Side-chain swaps in a minibinder against a Streptomyces Fic family toxin

Target, the toxin component of a Fic family toxin-antitoxin system (possibly one domain of it): MTAQNLLALAGELPGDPACEDLSKLDAVLARPCARYLGREVCGTDWLKAAAMLETAVRLRPLEKHNDLFAWVIARVFLDMNGHWLDAPPEAALDLVSDSRHGRVTVPQIAARLRKWAAG

Starting binder, 68 residues: MKKYFKILRILLKIFKKIMNEEFEDAYDEYEDKIDSDDADDPNSPVYKLKYIMFKTFNELMDILRKLL

In silico complex, binder last:
Amino acid sequence: MTAQNLLALAGELPGDPACEDLSKLDAVLARPCARYLGREVCGTDWLKAAAMLETAVRLRPLEKHNDLFAWVIARVFLDMNGHWLDAPPEAALDLVSDSRHGRVTVPQIAARLRKWAAG
Amino acid sequence: MKKYFKILRILLKIFKKIMNEEFEDAYDEYEDKIDSDDADDPNSPVYKLKYIMFKTFNELMDILRKLL
Repeated sequence: MTAQNLLALAGELPGDPACEDLSKLDAVLARPCARYLGREVCGTDWLKAAAMLETAVRLRPLEKHNDLFAWVIARVFLDMNGHWLDAPPEAALDLVSDSRHGRVTVPQIAARLRKWAAG
Repeated sequence: MKKYFKILRILLKIFKKIMNEEFEDAYDEYEDKIDSDDADDPNSPVYKLKYIMFKTFNELMDILRKLL
């Protein structure tokens, strides 16, 4: 997944929201590759998707629809990596809301996403 | 991978068209609040609009899987 792909997805959201700061998209894409003391911080696809979702809702790279964008990013990333989610819309809304308010950590976001994995 | 994003973008264009045509009045009224705390209240009109957006996107992901 590249910054060009994320910009293309953002352009298809309602209202075609502008990306006002491209460095924020770079930060979203950098989170899954983060390393600490030579160790990969996000060791699973679930942790990687969760990190990107959290970063998108917190940094708000778009003019509008950052909650939807965060959900789109996470779903597309997991789908591209062979993970299908069966998440009720209200559960997805609760997740992005909790993430935006800092009520859940990246591992807790990942646990919710993994809970919705089908198969 | 290029086929995946090509199909996804087509589906998202349909999503955007649905939002613009079937929910135009609601979207115009509540778009400034779509990422606000008001959108967290399940009883609010802006939450209901956001719910429809998330639900419709999830349905388009189901369609994407069938096309791939």

The site is largely helical. The binder's first helix runs past target L9, E12, P14 and M80, its connecting loop meets target H65, D67 and R100, and its second helix lies against target W71, R75, P89 and L93. All structures and effects on binding here are computed by a model, and none is measured.

Swaps always refer to binder residues. Each design is built on and compared with the template, the best design so far, which is initially the starting binder.

What happens with E31→W in the first helix and D37→H in the loop?

Prediction: The design ranks about level, and the template stays. Binder W31 trades a salt bridge with target K64 for packing against target G15, P17, K64 and H65, while binder H37 loses the hydrogen bond to target H101. Gains and losses may cancel.

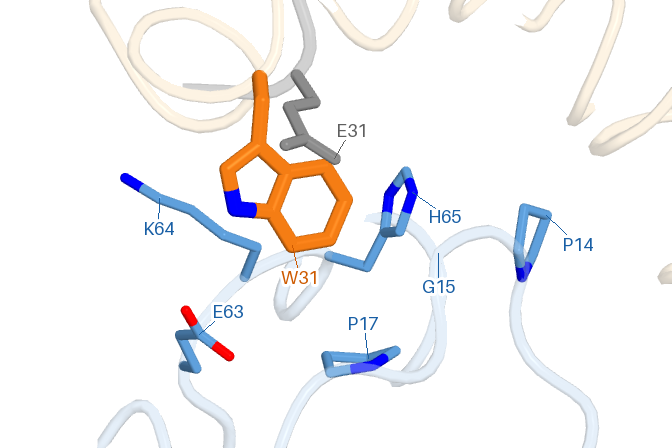
E31→W near target P17, K64 and H65, with the old side chain gray, the new one orange and target residues blue. Here and below, any dashes link polar atoms that lie close in one sampled model; the text follows the consensus of the predictions, so the two can differ.

How do M53→I and F57→V, both in the second helix, fare?

Prediction: The design is predicted to bind more tightly and becomes the template. Binder M53 lay against target P14 and H65, and binder F57 against target W71, V72 and R75. Both smaller, branched replacements settle on target L68. They may fit that leucine well, though neither swap is tested alone.

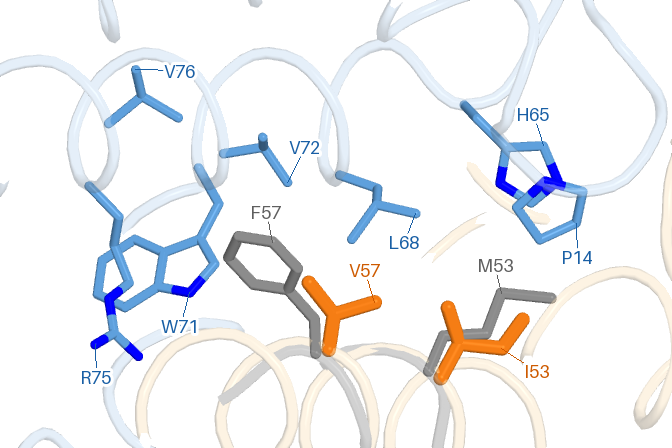
F57→V and M53→I among target P14, H65, L68, W71 and V72.

What about D35→Q in the loop, with D62→N and K66→R in the second helix?

Prediction: These swaps are predicted to weaken binding and are dropped. Binder D35 forms a salt bridge with target R60 and hydrogen bonds to the backbone of target H65, N66 and D67. The longer, neutral glutamine gives these up for target E63, K64 and N66. Binder N62 reduces a salt bridge with target R75 to a hydrogen bond, and position 66 has no steady contact either way. Losing either acid could matter.

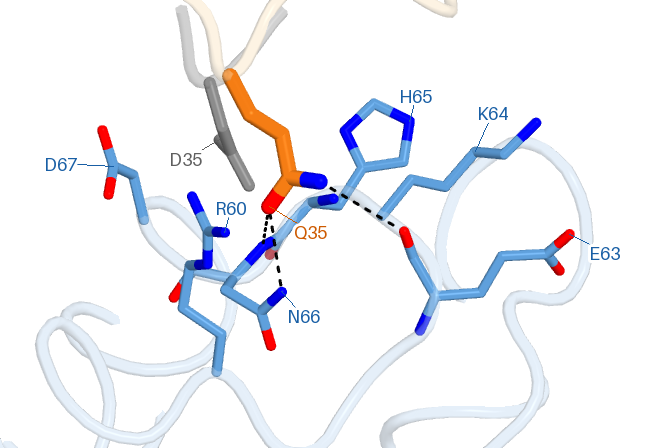
D35→Q beside target R60 and E63 through D67.

What follows from F54→K and M61→W in the second helix?

Prediction: The design ranks far lower, so the template stays. Binder F54 sits among target L68, W71, A92, L93 and V96, and binder M61 rests on target R75 and V76. The model cannot place the variant reliably, so its contacts are unknown. A charge in that hydrophobic pocket is plausibly costly, and the tryptophan may add crowding.

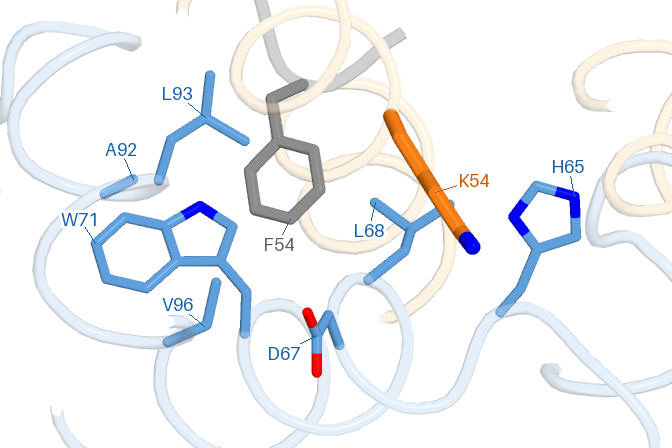
F54→K, with the variant laid onto the earlier design's pose, near target L68, W71, A92, L93 and V96.

How does a design with F5→W, S36→T and N58→F compare?

Prediction: It is predicted to bind more weakly and is set aside. Binder W5 keeps the first helix's contacts with target N5, L9, V76 and M80, and loop position 36 still only grazes target R100. Binder F58 exchanges hydrogen bonds to target W71, R75 and A87 for nonpolar packing around target W71 and P89. Elsewhere, binder I53 leaves target L68. The contacts single out no cause.

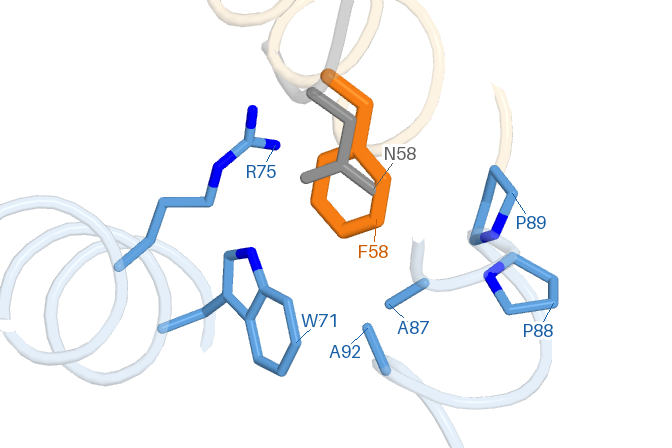
N58→F among target W71, R75, A87, P88, P89 and A92.

And F5→W together with R9→M and, at the binder's end, L68→Q?

Prediction: This design ranks higher, and all three swaps enter the template. Binder W5 here touches only target N5 and L9. Binder M9 keeps target A8 but lets go of target E12, and binder Q68 reaches target W84, where the leucine had no steady contact. Since F5→W appears in both a loss and a gain, its companions seem to matter.

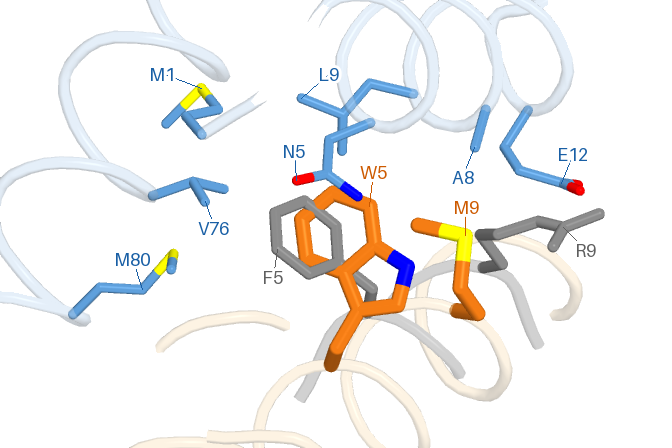
F5→W and R9→M near target N5, A8, L9, E12 and M80.

What do K13→N in the first helix and D35→S in the loop do?

Prediction: Predicted binding weakens, and neither is kept. Binder N13 has a hydrogen bond to target E12 in place of a salt bridge. Binder S35 loses the aspartate's bridge to target R60 and its bonds to the backbone of target H65 through D67. Both replacements of binder D35 accompany losses, suggesting that this backbone suits a short carboxylate.

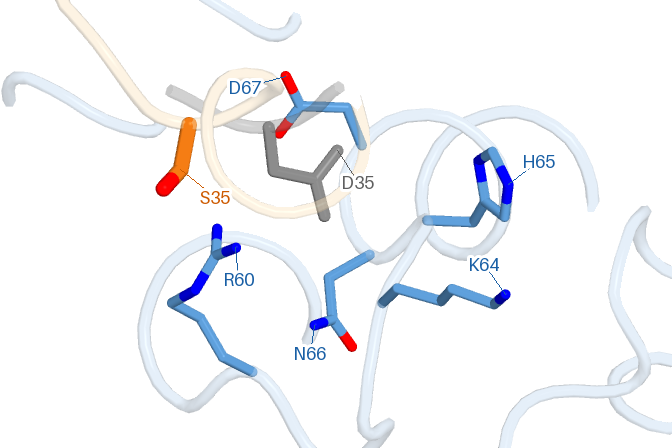
D35→S beside target R60, H65, N66 and D67.

What if the second helix takes V57→F and N58→F together?

Prediction: The pair is predicted to strengthen binding and joins the template. Binder V57 had only marginal contacts by now, while the restored phenylalanine packs against target W71, V72 and R75. Binder F58 again replaces hydrogen bonds with packing on target W71, A87, P88, P89 and A92. N58→F earlier featured in a loss alongside binder V57, so it may work best with a second ring flanking the target's tryptophan.

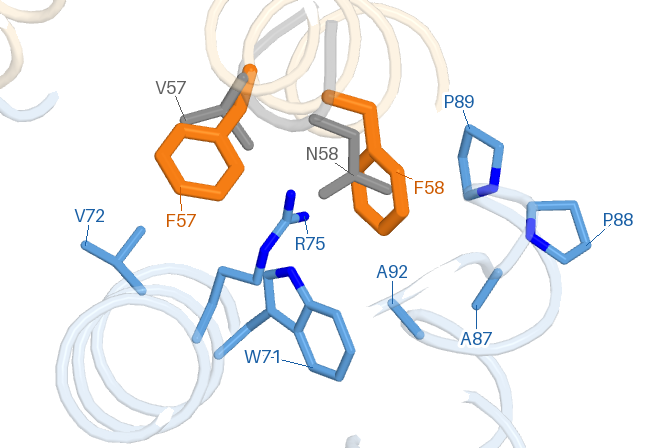
N58→F and V57→F around target W71, V72, R75 and P89.

Where does a design with Y4→F, F58→Y and R65→I rank?

Prediction: It ranks lower, leaving the template unchanged. In the first helix, binder F4 lacks the hydroxyl that bonded to target D79. In the second, binder I65 keeps target W84 but cannot form the salt bridge with target D86. Binder Y58 gains a hydrogen bond to target D86 while leaving target W71 and A92. Any of these could contribute.

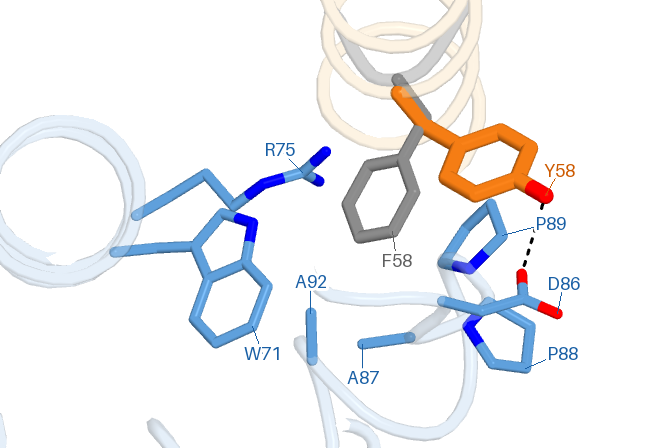
F58→Y near target W71, D86, A87, P89 and A92.

What comes of M1→S at the binder's start and K55→S in the second helix?

Prediction: Tighter binding is predicted, and this becomes the template. Binder S1 gives up the methionine's contact with target M80, and binder S55 touches target P89 just as the lysine did. The contacts do not explain the gain.

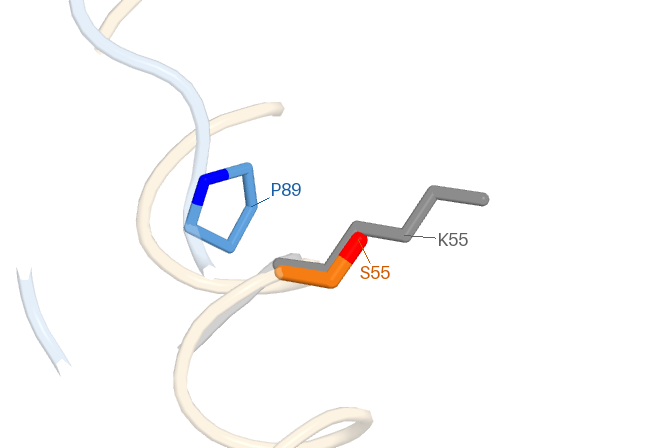
K55→S next to target P89.

How do Y27→E in the first helix and D38→E in the loop fare?

Prediction: The ranking hardly moves, and the template stays. Binder Y27 packs against target P14, G15 and H65 and hydrogen-bonds to that histidine. The glutamate keeps none of this, and position 38 has no steady contact before or after. The tyrosine appears dispensable.

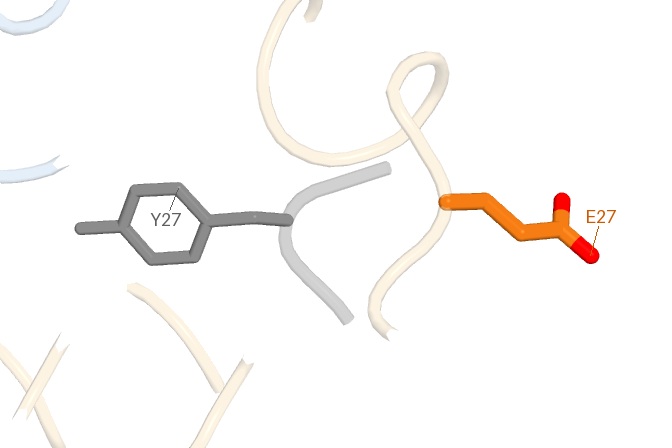
Y27→E, with the old binder laid onto the new pose and no target residue close enough to be drawn.

And Y27→E paired with S36→T?

Prediction: Binding is predicted to stay much the same, and neither swap is kept. Binder E27 merely brushes target P14, and binder T36, like the serine, only skims target R100. Again the tyrosine's contacts seem to add little.

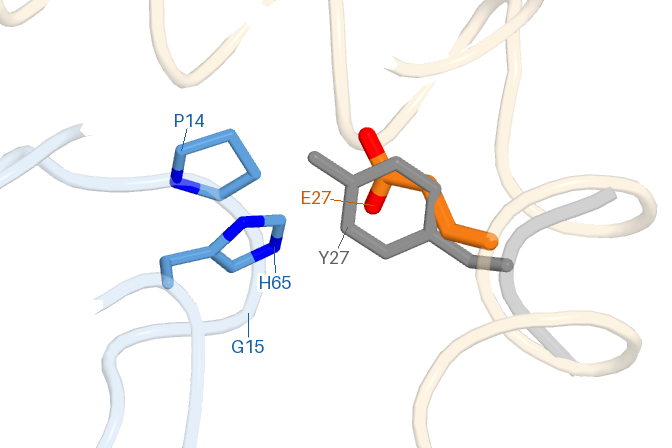
Y27→E near target P14, G15 and H65.

What is the effect of L12→K in the first helix with D37→N in the loop?

Prediction: The design is predicted to bind far more weakly and is dropped. Binder K12 still lies against target E12 but forms no salt bridge, and binder N37 keeps the hydrogen bond to target H101. These contacts explain little. Position 12 is near target L9, L13 and V72, so a charge may be poorly accommodated there.

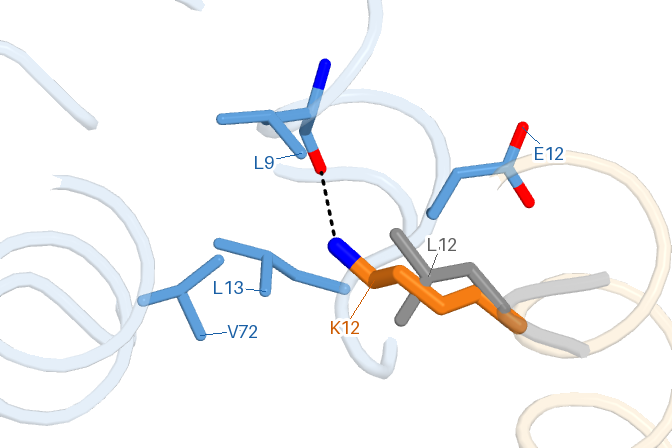
L12→K among target L9, E12, L13 and V72.

What about L12→N and K16→D, a helical turn apart?

Prediction: The design falls far below the template, which stays. Binder N12 still touches target E12, but is polar where the leucine was hydrophobic. Binder K16 had a salt bridge with target D16, a hydrogen bond to the backbone of target G11, and packing on target E12 and L13. The aspartate loses them all, and its charge seems ill suited to this acidic patch.

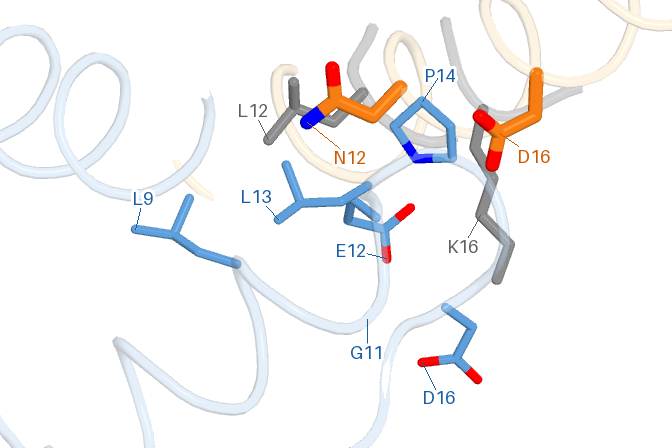
K16→D and L12→N near target L9, G11, E12, L13 and D16.

How does the combination of N20→A, S36→T and F58→M compare?

Prediction: It ranks about the same and is not carried forward. Binder A20 loses a hydrogen bond to the backbone of target G15, and binder T36 stays peripheral. Binder M58 preserves packing on target W71, P89 and A92, suggesting that a flexible hydrophobic chain can stand in for the ring.

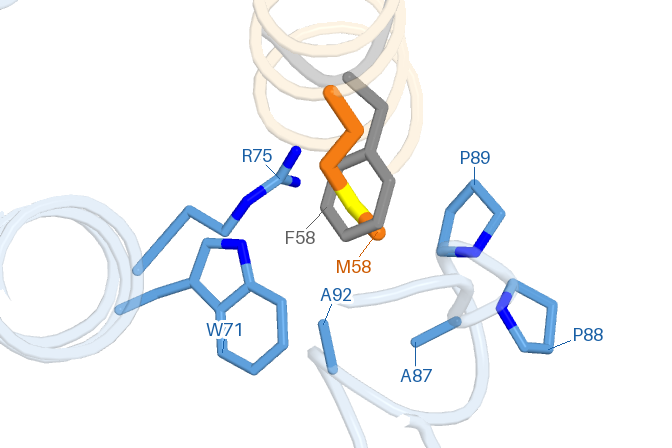
F58→M among target W71, A87, P89 and A92.

What happens with K16→T and F58→Y?

Prediction: These swaps are predicted to weaken binding, so the template stands. Binder T16 bonds to the backbone of target E12 but loses the salt bridge with target D16. Binder Y58 again favors target D86 over target W71 and A92. Both designs with this tyrosine rank lower, perhaps because its hydroxyl draws the ring off the hydrophobic surface, though neither isolates it.

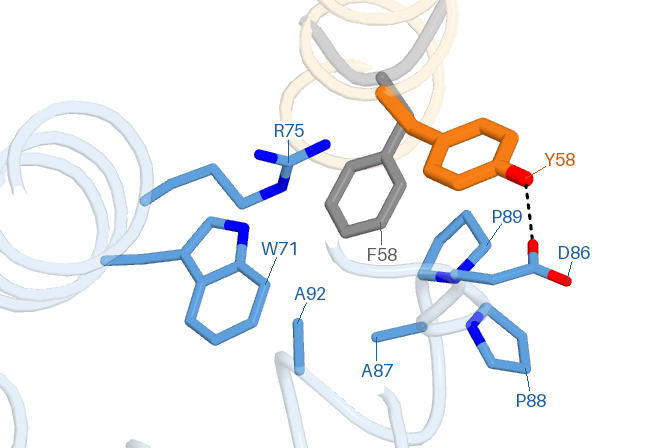
F58→Y near target W71, D86, P89 and A92.

What do K13→H and K16→D do in the first helix?

Prediction: The design ranks lower and is set aside. Binder H13 loses the salt bridge with target E12, and the aspartate at binder position 16 puts a like charge beside that glutamate. The drop is smaller than when K16→D came with L12→N, which hints that binder L12 matters in its own right.

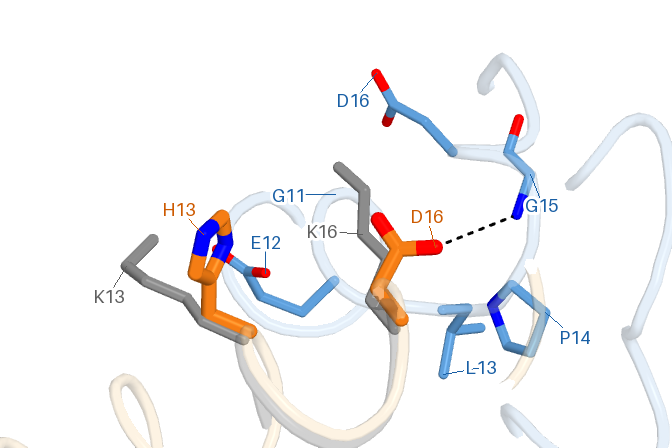
K16→D and K13→H near target G11, E12, L13 and D16.

The best design overall is the template that took up M1→S and K55→S. It also carries F5→W, R9→M, M53→I, N58→F and L68→Q, with phenylalanine restored at position 57. It ranks far above the start, and its interface is predicted with confidence.

Final binder: SKKYWKILMILLKIFKKIMNEEFEDAYDEYEDKIDSDDADDPNSPVYKLKYIIFSTFFELMDILRKLQ

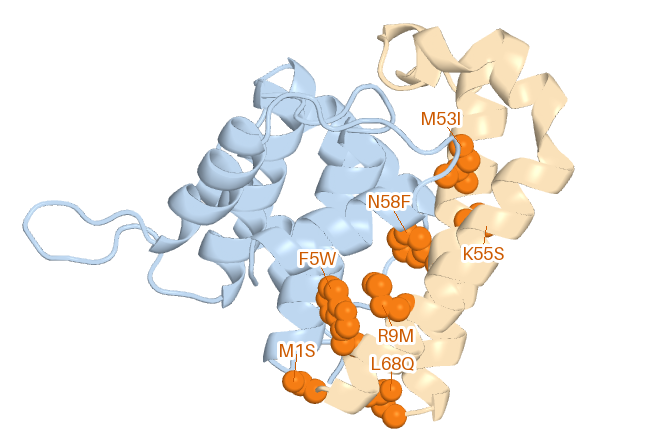
The whole final complex, with the target pale blue, the binder pale orange and side chains that differ from the start as orange spheres.

What does this target want from a binder? Since swaps came in groups, each preference is an inference. The predictions favor a hydrophobic face on the binder's second helix, with I53 against target L68 and F54, F57 and F58 around target W71. Methionine appears acceptable at binder position 58, and valine served at 57 alongside N58. On the binder's first helix they favor leucine at 12 and lysines at 13 and 16, facing target E12 and D16. In the loop they favor binder D35 against the backbone of target H65 through D67. More tentatively, they favor keeping binder Y4 and R65 for target D79 and D86.

The predictions disfavor polar or charged side chains at binder position 12, lysine at 54 together with tryptophan at 61, an acid or threonine at 16, glutamine or serine at 35, and tyrosine at 58. Binder positions 20, 27, 31 and 38 appear more forgiving.